The target is a MarR family winged helix-turn-helix transcriptional regulator from Microbacterium.

Target sequence: MTSDTSSDHDLLFLSENPSWLLTRARHRAHQLVTEHLDAVGARRHHLRVLSVLVEHGPLPQVTIGQLAELDRADLSVAIDELEAEAIVARQPDPADGRRKIVRITDDGRTRVTQIGAALRAAQDELLAPLNLDERESFVAALRKLQP

Starting minibinder: SIYKLSPGSIKNFNDAFDVAKALEEMMANGEELSEDQKELYRYALRLVARAIYGEVDFFGIDD

The two are predicted to dock like this:
Amino acid sequence: MTSDTSSDHDLLFLSENPSWLLTRARHRAHQLVTEHLDAVGARRHHLRVLSVLVEHGPLPQVTIGQLAELDRADLSVAIDELEAEAIVARQPDPADGRRKIVRITDDGRTRVTQIGAALRAAQDELLAPLNLDERESFVAALRKLQP
Amino acid sequence: SIYKLSPGSIKNFNDAFDVAKALEEMMANGEELSEDQKELYRYALRLVARAIYGEVDFFGIDD
């Protein structure tokens, strides 16, 4: 055994502190989710728009901005980018031809599940060191820590 | 082979994802979904989108 007890002691001491362990686990979770979602090109403003459209169906662009909490400029860019990829489509509002209705396409719905697969993969990688019983106990313990 | 689920059997993200994916595979194989299956797909997809949005917004992933 080496005489360098401060370095080994510090690591062993930290590994026994629940708050430090939670901080490390949270950092690992953030890293994995970010990495997997970035790999499939998931972007926050796109997902805000898609979540609104999946929840509510076709909507005027202004209404999407309100529900997604995006300002006009960010919303316009996000919808233009999603339309360029055929994830959403614009059409004239039959009730008011001066505005456009935005809808999610079939490719857009598949895009949501593609991103869902990336999220599931990130969670599986995070929890890979745990067996199924341990995963269940871990989640249950974390739920007890919620305010 | 396709597991038939109702909205009440979806308890978490994995359930919602599995249901949505199974119904997408049926459509990709040329199968016509019933009206109940279309409604189940929309519901499952909403839950998947909520889960993804919660993770992305919470972690602050940049555009």
């Amino acid at each position: 055994m080496t005489s360098d007890t401060s370095s080994d002691h510090d690591l062993l001491f930290l590994s026994e502190n629940p708050s430090w362990l939670l901080t490390r686990a949270r950092h690992r979770a953030h890293q994995l989710v970010t990495e997997h979602l970035d790999a499939v090109g998931a972007r926050r403003h796109h997902l805000r728009v898609l979540s609104v459209l999946v929840e509510h169906g076709p909507l005027p662009q202004v209404t999407i901005g309100q529900l997604a909490e995006l300002d006009r400029a960010d919303l316009s860019v996000a919808i233009d980018e999603l339309e360029a990829e055929a994830i959403v489509a614009r059409q004239p509002d039959p009730a008011d031809g001066r505005r456009k209705i935005v809808r999610i396409t079939d490719d857009g719905r598949t895009r949501v599940t593609q991103i869902g697969a990336a999220l599931r993969a990130a969670q599986d990688e995070l929890l890979a060191p745990l067996n199924l019983d341990e995963r269940e106990s871990f989640v249950a313990a974390l739920r007890k820590l919620q305010p | 082979s396709i597991y038939k689920l109702s909205p009440g059997s979806i308890k978490n993200f994995n359930d919602a994802f599995d249901v949505a994916k199974a119904l997408e595979e049926m459509m990709a194989n040329g199968e016509e979904l019933s009206e109940d299956q279309k409604e189940l797909y929309r519901y499952a997809l909403r839950l998947v989108a909520r889960a993804i949005y919660g993770e992305v917004d919470f972690f602050g992933i940049d555009d």

All structures and changes in binding described here were predicted, not measured.

## Step 1

By the model's reckoning, Phe17Tyr + Glu24Asn + Tyr53Leu bound about as well as the starting design, which remained the running best. Tyr17 kept phenylalanine's contacts with target Gly116, Ala117 and Arg120. The shorter Asn24 still hydrogen-bonded to target Thr113 but no longer packed against it. Leu53 added target Leu47 to its contact with Arg48, while binder Ala49 and Ile52 lost target Val54 and Val112, respectively. Gains and losses may have canceled.

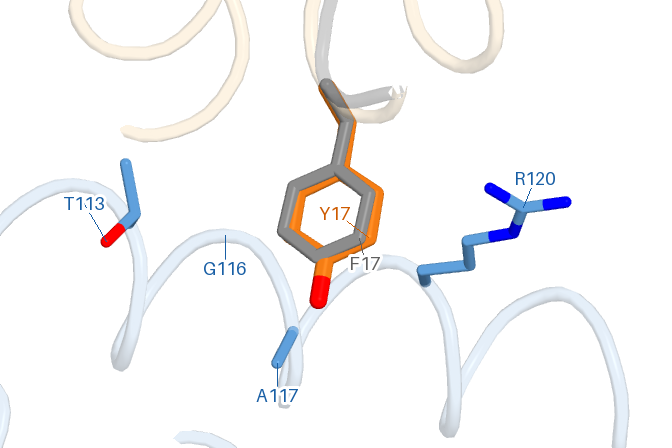
Phe17Tyr beside target Thr113, Gly116, Ala117 and Arg120, with the old side chain gray, the new one orange and target residues blue. Throughout, dashed lines are the polar contacts of just the one model drawn; some don't hold up in repeat predictions, and the text doesn't count them.

## Step 2

Tyr53Leu + Phe58Glu was predicted to stabilize the complex and became the running best. Leu53 reached target Leu47 and Ser51 as well as Arg48. Where Phe58 had made no lasting contact, glutamate formed a salt bridge with target Arg26, which binder Phe59 now also touched. Pairing opposite charges plausibly helped, although neither change was tested alone.

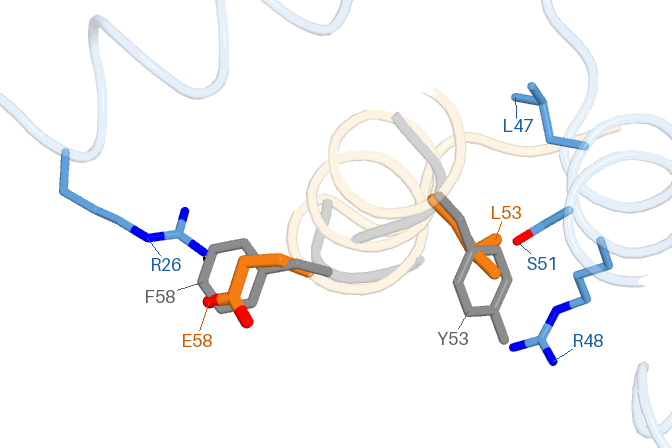
Tyr53Leu and Phe58Glu with target Arg26, Leu47, Arg48 and Ser51.

## Step 3

For Phe13Leu + Glu24Phe + Val56Ala, the prediction was a loss of affinity. Phe13 had rested against target Gly116, Leu119 and Arg120, whereas leucine held none of them. Phe24 lay against target Thr110 and Thr113 but could not supply glutamate's hydrogen bond, and Ala56 only grazed target Arg44 and Leu47. Losing the broad ring at position 13 was one likely cost.

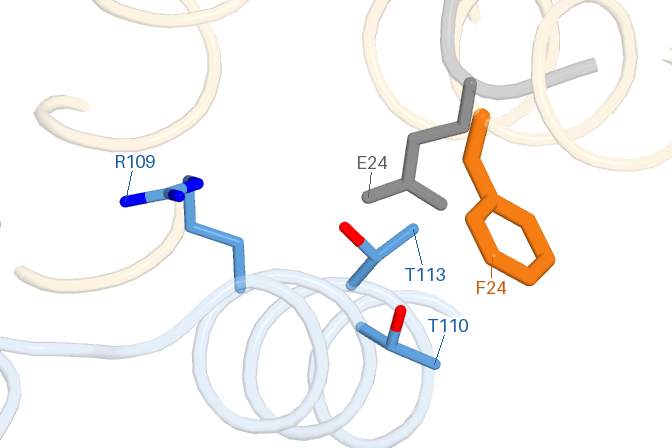
Glu24Phe near target Arg109, Thr110 and Thr113.

## Step 4

With Ala49Arg + Asp57Glu + Glu58Asn, the binder was expected to bind far less tightly, and no reliable complex emerged. Ala49 had sat against target Ser51 and Val54, probably a poor place to bury a charge. The changes also lengthened the acid paired with target Arg48 and neutralized the one paired with Arg26.

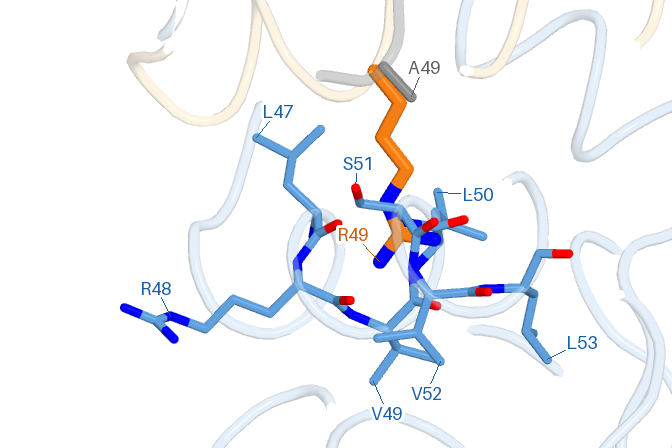
Ala49Arg, laid onto the earlier design's pose, near target Leu47, Arg48, Leu50 and Ser51.

## Step 5

The model rated Phe13Leu + Asp18Asn + Leu45Pro a much weaker binder than the running best and could not place it with confidence. Leu45 had contacted target Val54, Arg109 and Val112 from the binder's second helix, which proline, lacking a backbone NH, could have disrupted. Asn18 also gave up the charge that paired with target Arg120, and the Phe13 ring was again missing.

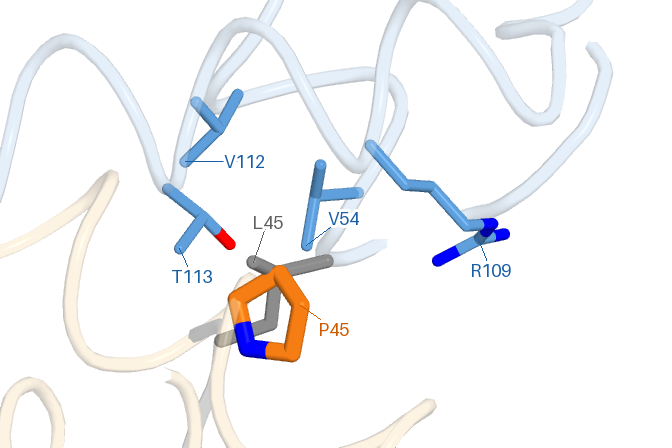
Leu45Pro with target Val54, Arg109, Val112 and Thr113.

## Step 6

Ile52Phe + Glu58Phe destabilized the modelled complex. Phe52 kept target Leu47, Val112 and Ile115 and traded Gly116 for Leu119, while binder Phe13 lost Leu119, suggesting that the new ring crowded its neighbor. Phe58 leaned on target His30 in place of the salt bridge to Arg26. Either change could have contributed.

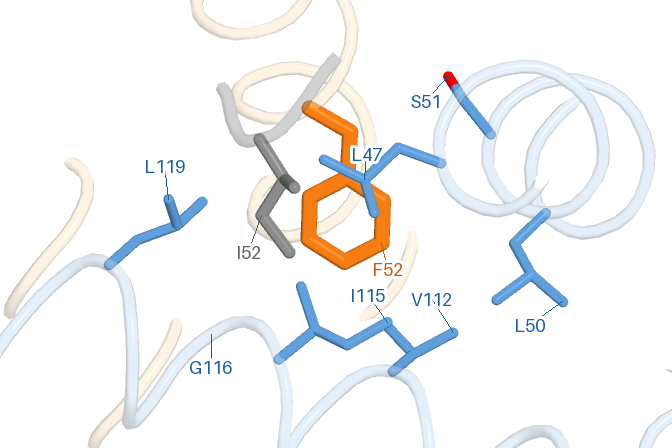
Ile52Phe among target Leu47, Val112, Ile115, Gly116 and Leu119.

## Step 7

The predicted outcome of Arg46Tyr + Glu58Pro + Phe59His was little change in affinity, so the running best stood. Tyr46 kept target Glu55 but lost Val54. Pro58 dropped the salt bridge to target Arg26, and His59 lost phenylalanine's packing against Arg26, Ala29, His30 and Val33. The contacts did not explain this tolerance, which suggested that positions 58 and 59 were not essential.

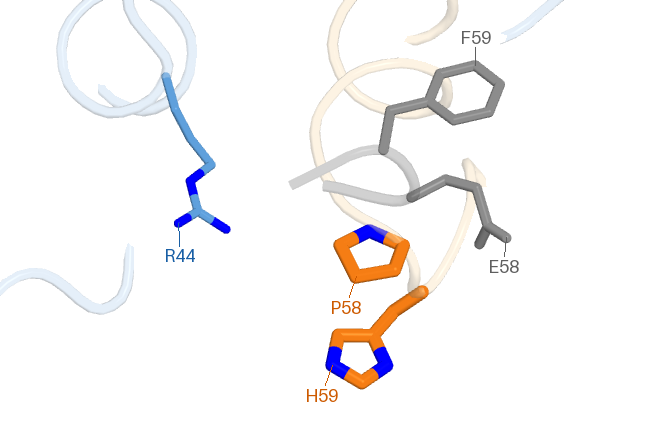
Phe59His and Glu58Pro near target Arg44, with the old binder laid onto the new pose.

## Step 8

With Asn14Gln + Glu24Gln, the binder was expected to bind about as tightly, and neither change was kept. Gln14 touched target Arg120 as asparagine had. Gln24 preserved the packing and hydrogen bond with target Thr113 and added a bond to the backbone of Arg109. Position 24 apparently needed no charge, since an amide could serve the threonine too.

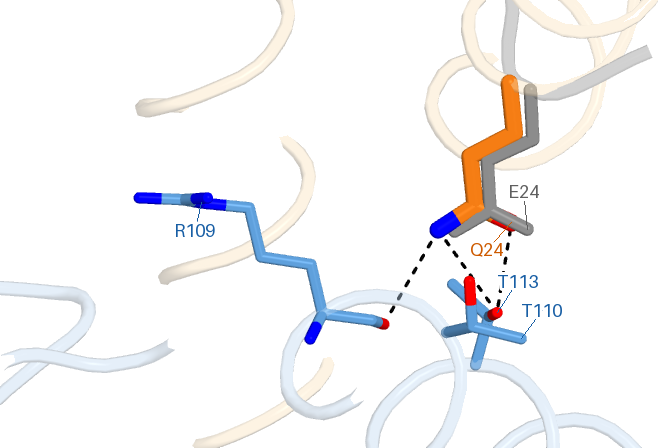
Glu24Gln with target Arg109, Thr110 and Thr113.

## Step 9

By the model's reckoning, Leu45Glu + Ala51Phe was a far weaker binder, with no dependable placement on the target. Glutamate put a charge where leucine had met target Val54 and Val112, a cost that nearby Arg109 may not have repaid. Binder Ala51 had only brushed target Leu119, and there may have been no room for a ring there.

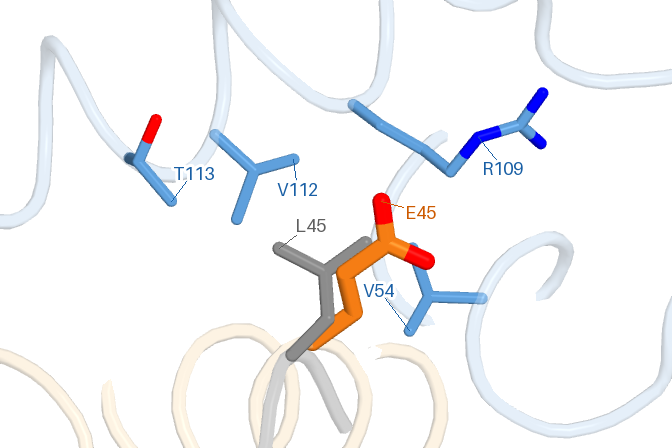
Leu45Glu, laid onto the earlier design's pose, beside target Val54, Arg109, Val112 and Thr113.

## Step 10

Phe17Tyr + Ala49Leu + Asp63Asn stabilized the predicted complex, and all three were carried forward. Leu49 extended alanine's contacts with target Ser51 and Val54 to Leu50 and Val112, plausibly filling spare hydrophobic space. Tyr17 added target Arg120 to Thr113, Gly116 and Ala117. Asn63 exchanged aspartate's hydrogen bonds to target Arg44 and His45 for bonds to Asp38 and Arg43. The gain came despite a lost salt bridge between binder Asp57 and target Arg48, and could not be assigned to one change.

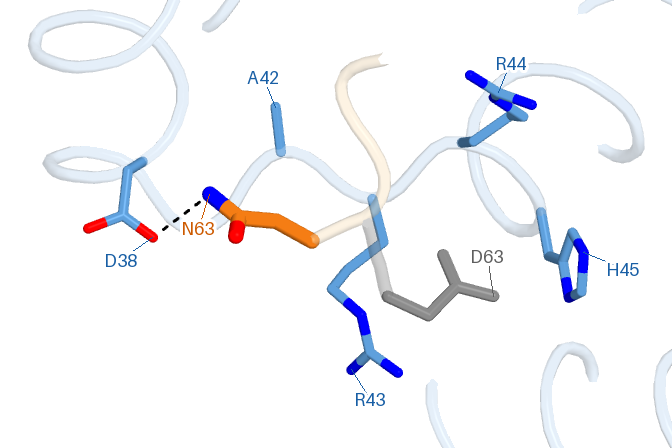
Asp63Asn near target Asp38, Ala42, Arg43, Arg44 and His45.

## Step 11

For Tyr41Leu + Arg42Leu + Val48Ile, the model predicted lower affinity. Tyr41 had packed against target Arg109, which leucine scarcely reached, and Leu42 could not replace arginine's hydrogen bond to the backbone of target Glu55. Ile48 kept valine's contact with target Val112, but binder Ile52 lost target Gly116. The two shorter leucines may have left this edge of the interface poorly covered.

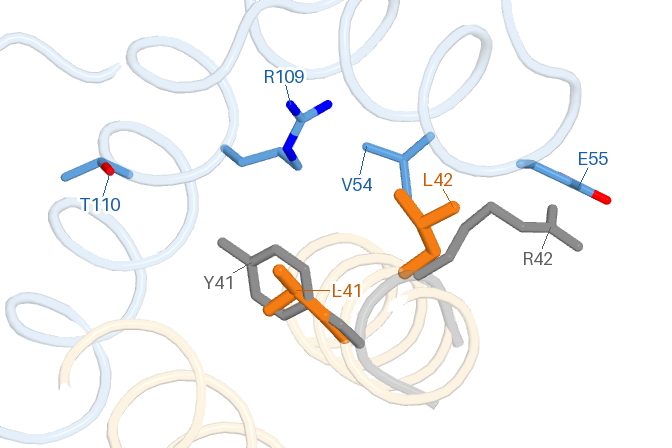
Arg42Leu and Tyr41Leu with target Val54, Glu55, Arg109 and Thr110.

## Step 12

With Asp18Glu + Arg42Phe + Leu53Phe, the binder was expected to bind much less tightly. Glu18 kept the salt bridge to target Arg120. Phe42 swapped the hydrogen bond to target Glu55 for packing against Arg109. Phe53, like the original tyrosine, touched target Arg48 but missed Leu47, and binder Leu49 lost target Ser51. A ring seemed to fit position 53 less well, though these modest shifts did not fully explain so large a drop.

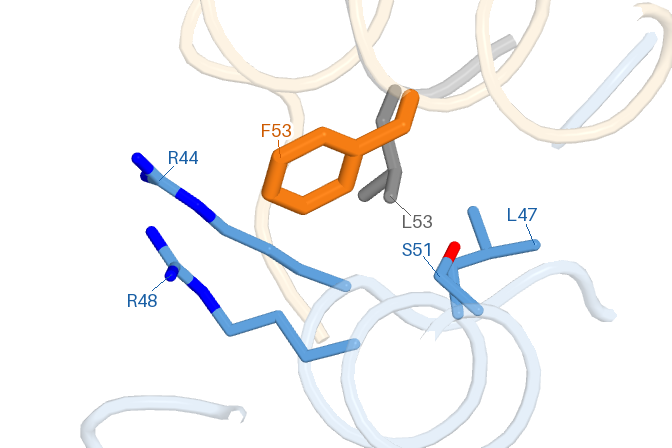
Leu53Phe beside target Arg44, Leu47, Arg48 and Ser51.

## Step 13

The model judged Leu45Asp + Leu53Ile + Asn63Tyr far weaker than the running best and found no convincing bound arrangement. Aspartate brought a short, charged side chain to leucine's place against target Arg109 and Val112. Ile53 moved the branch point beside target Leu47 and Arg48, and Tyr63 replaced the amide bonded to target Asp38. Position 45 was a natural suspect, since proline and glutamate there had accompanied similar collapses.

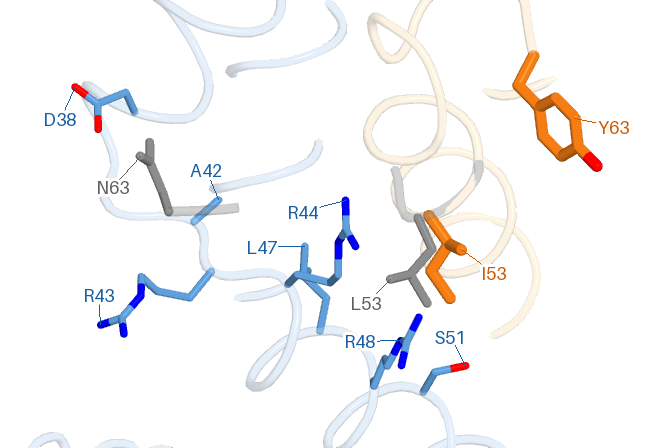
Asn63Tyr and Leu53Ile, laid onto the earlier design's pose, near target Asp38, Arg43, Leu47 and Arg48.

## Step 14

Asp18Glu + Ile52Leu left the computed stability about unchanged and was not adopted. Glu18 again paired with target Arg120, making it an unlikely cause of the drop in step 12. Leu52 retained target Leu47, Ile115 and Gly116 and added Leu119. Unlike phenylalanine, it matched isoleucine in size, which may explain why it was tolerated.

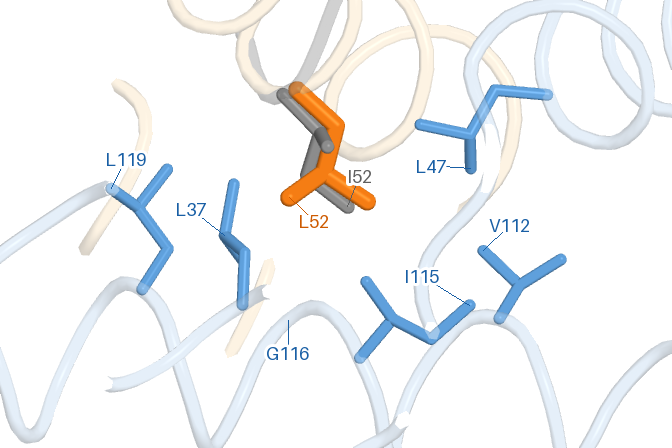
Ile52Leu among target Leu47, Val112, Ile115, Gly116 and Leu119.

## Step 15

The predicted outcome of Leu5Met + Val56Ala + Asp62Pro was a gain of affinity, giving a new running best. Position 5 stayed free of stable target contacts, and Ala56 touched target Arg44 as valine had. Asp62 had only skimmed Arg44, but Pro62 packed against target Arg43 and made a backbone hydrogen bond with Arg44. Binder Ile61 gained target Leu37 and Arg44, while Asn63 switched its hydrogen bond from target Asp38 to Arg44. Proline's rigidity may have settled the tail, although it was not tested alone.

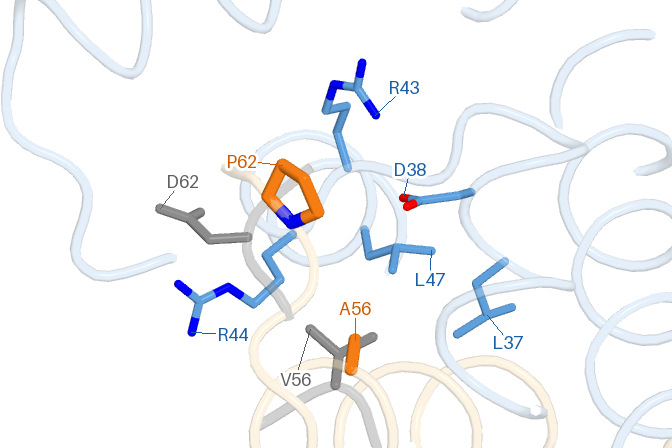
Val56Ala and Asp62Pro with target Leu37, Arg43, Arg44 and Leu47.

## Step 16

With Lys21Arg + Arg46Ile, binding was expected to be about as tight, and the running best was retained. Arg21 made less contact with target Thr113 than lysine had. Ile46 gave up a salt bridge to target Glu55 but packed against both Glu55 and Val54. As with tyrosine earlier, position 46 seemed to manage without a charge.

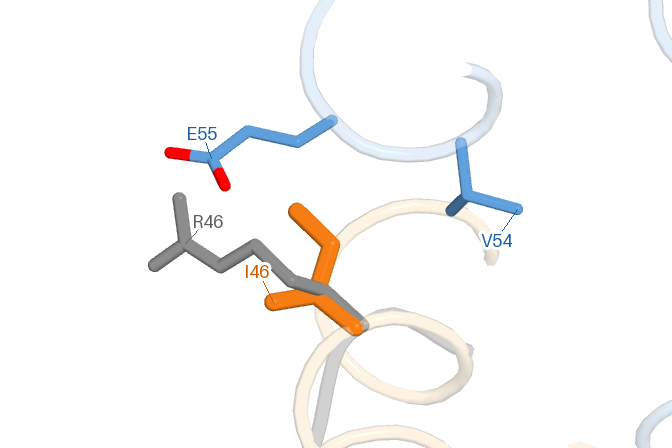
Arg46Ile beside target Val54 and Glu55.

## Step 17

By the model's reckoning, Leu45Ile + Asp57Glu + Ile61Leu roughly matched the running best without displacing it. Ile45 preserved the contacts with target Arg109 and Val112, consistent with a need for aliphatic bulk. The longer Glu57 formed salt bridges with both target Arg44 and Arg48, where aspartate had reached only Arg44. Leu61 kept target Thr34 and Leu37 and gained Ala42 but lost its packing and backbone hydrogen bond with Arg44, perhaps offsetting the extra bridge.

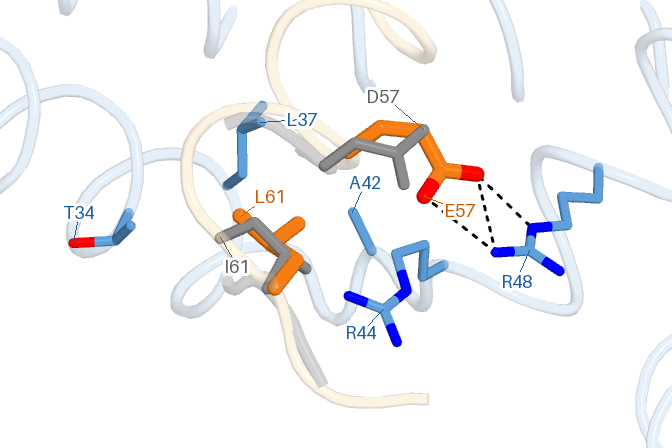
Ile61Leu and Asp57Glu with target Thr34, Leu37, Ala42, Arg44 and Arg48.

## Step 18

Lys21Ile + Arg42Lys left the modelled complex about as stable and was not kept. Ile21 lay against target Thr113 as lysine had, suggesting that this contact relied on carbon atoms more than charge. Lys42 remained long and positive and packed against target Val54 and Glu55, whereas arginine by now only grazed Val54. The added contact brought no clear benefit.

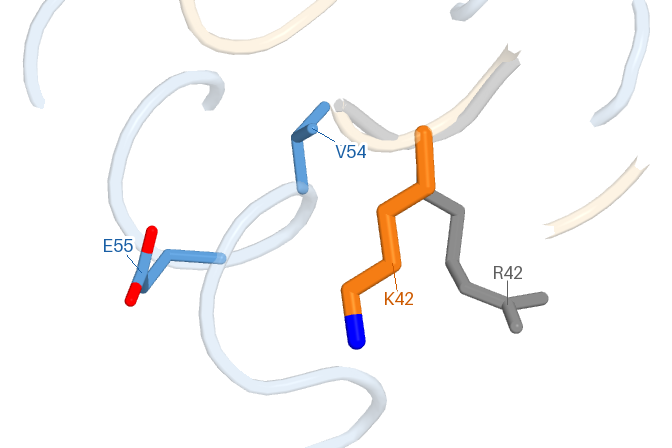
Arg42Lys beside target Val54 and Glu55.

## What the predictions favor

The best design came from step 15 and combined Leu5Met + Phe17Tyr + Ala49Leu + Tyr53Leu + Val56Ala + Phe58Glu + Asp62Pro + Asp63Asn. It was predicted to bind far better than the start, with a confidently modelled interface.

Final sequence: SIYKMSPGSIKNFNDAYDVAKALEEMMANGEELSEDQKELYRYALRLVLRAILGEADEFGIPN

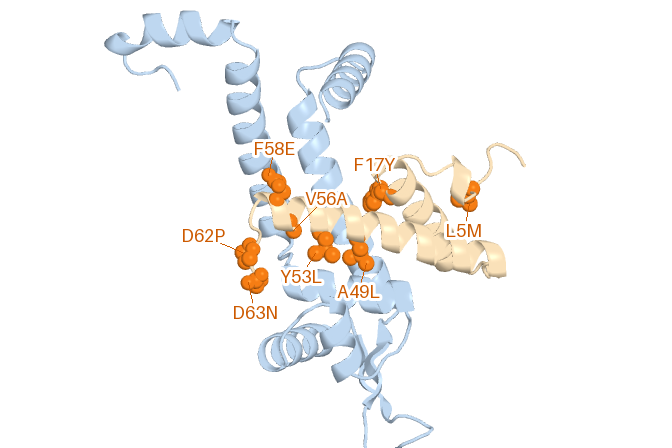
The final complex, with the target pale blue, the binder pale orange and side chains that differ from the start as orange spheres.

The predictions favored an aliphatic core on the binder's second helix: leucine or isoleucine at 45 and 52, and leucine at 49 and 53, together covering target Leu47, Leu50, Val54, Val112 and Ile115. On the first helix, they favored aromatic rings at 13 and 17 over target Gly116 and Arg120, an acid at 18 for Arg120, and a hydrogen-bonding side chain at 24 for Thr113.

Around this core, the best design kept Tyr41 against target Arg109 and a tail of Ile61, Pro62 and Asn63 along target Arg43 to His45. Acids at binder 57 and 58 met target arginines, though the bridge from 58 appeared dispensable. Binder positions 21 and 46 tolerated varied chemistry.

Because changes always came in groups, the warnings are inferences. The predictions argued against charge or proline at binder position 45, arginine at 49, rings at 51, 52 or 53, leucine at 13, and hydrophobic replacements for the long, basic side chain at 42.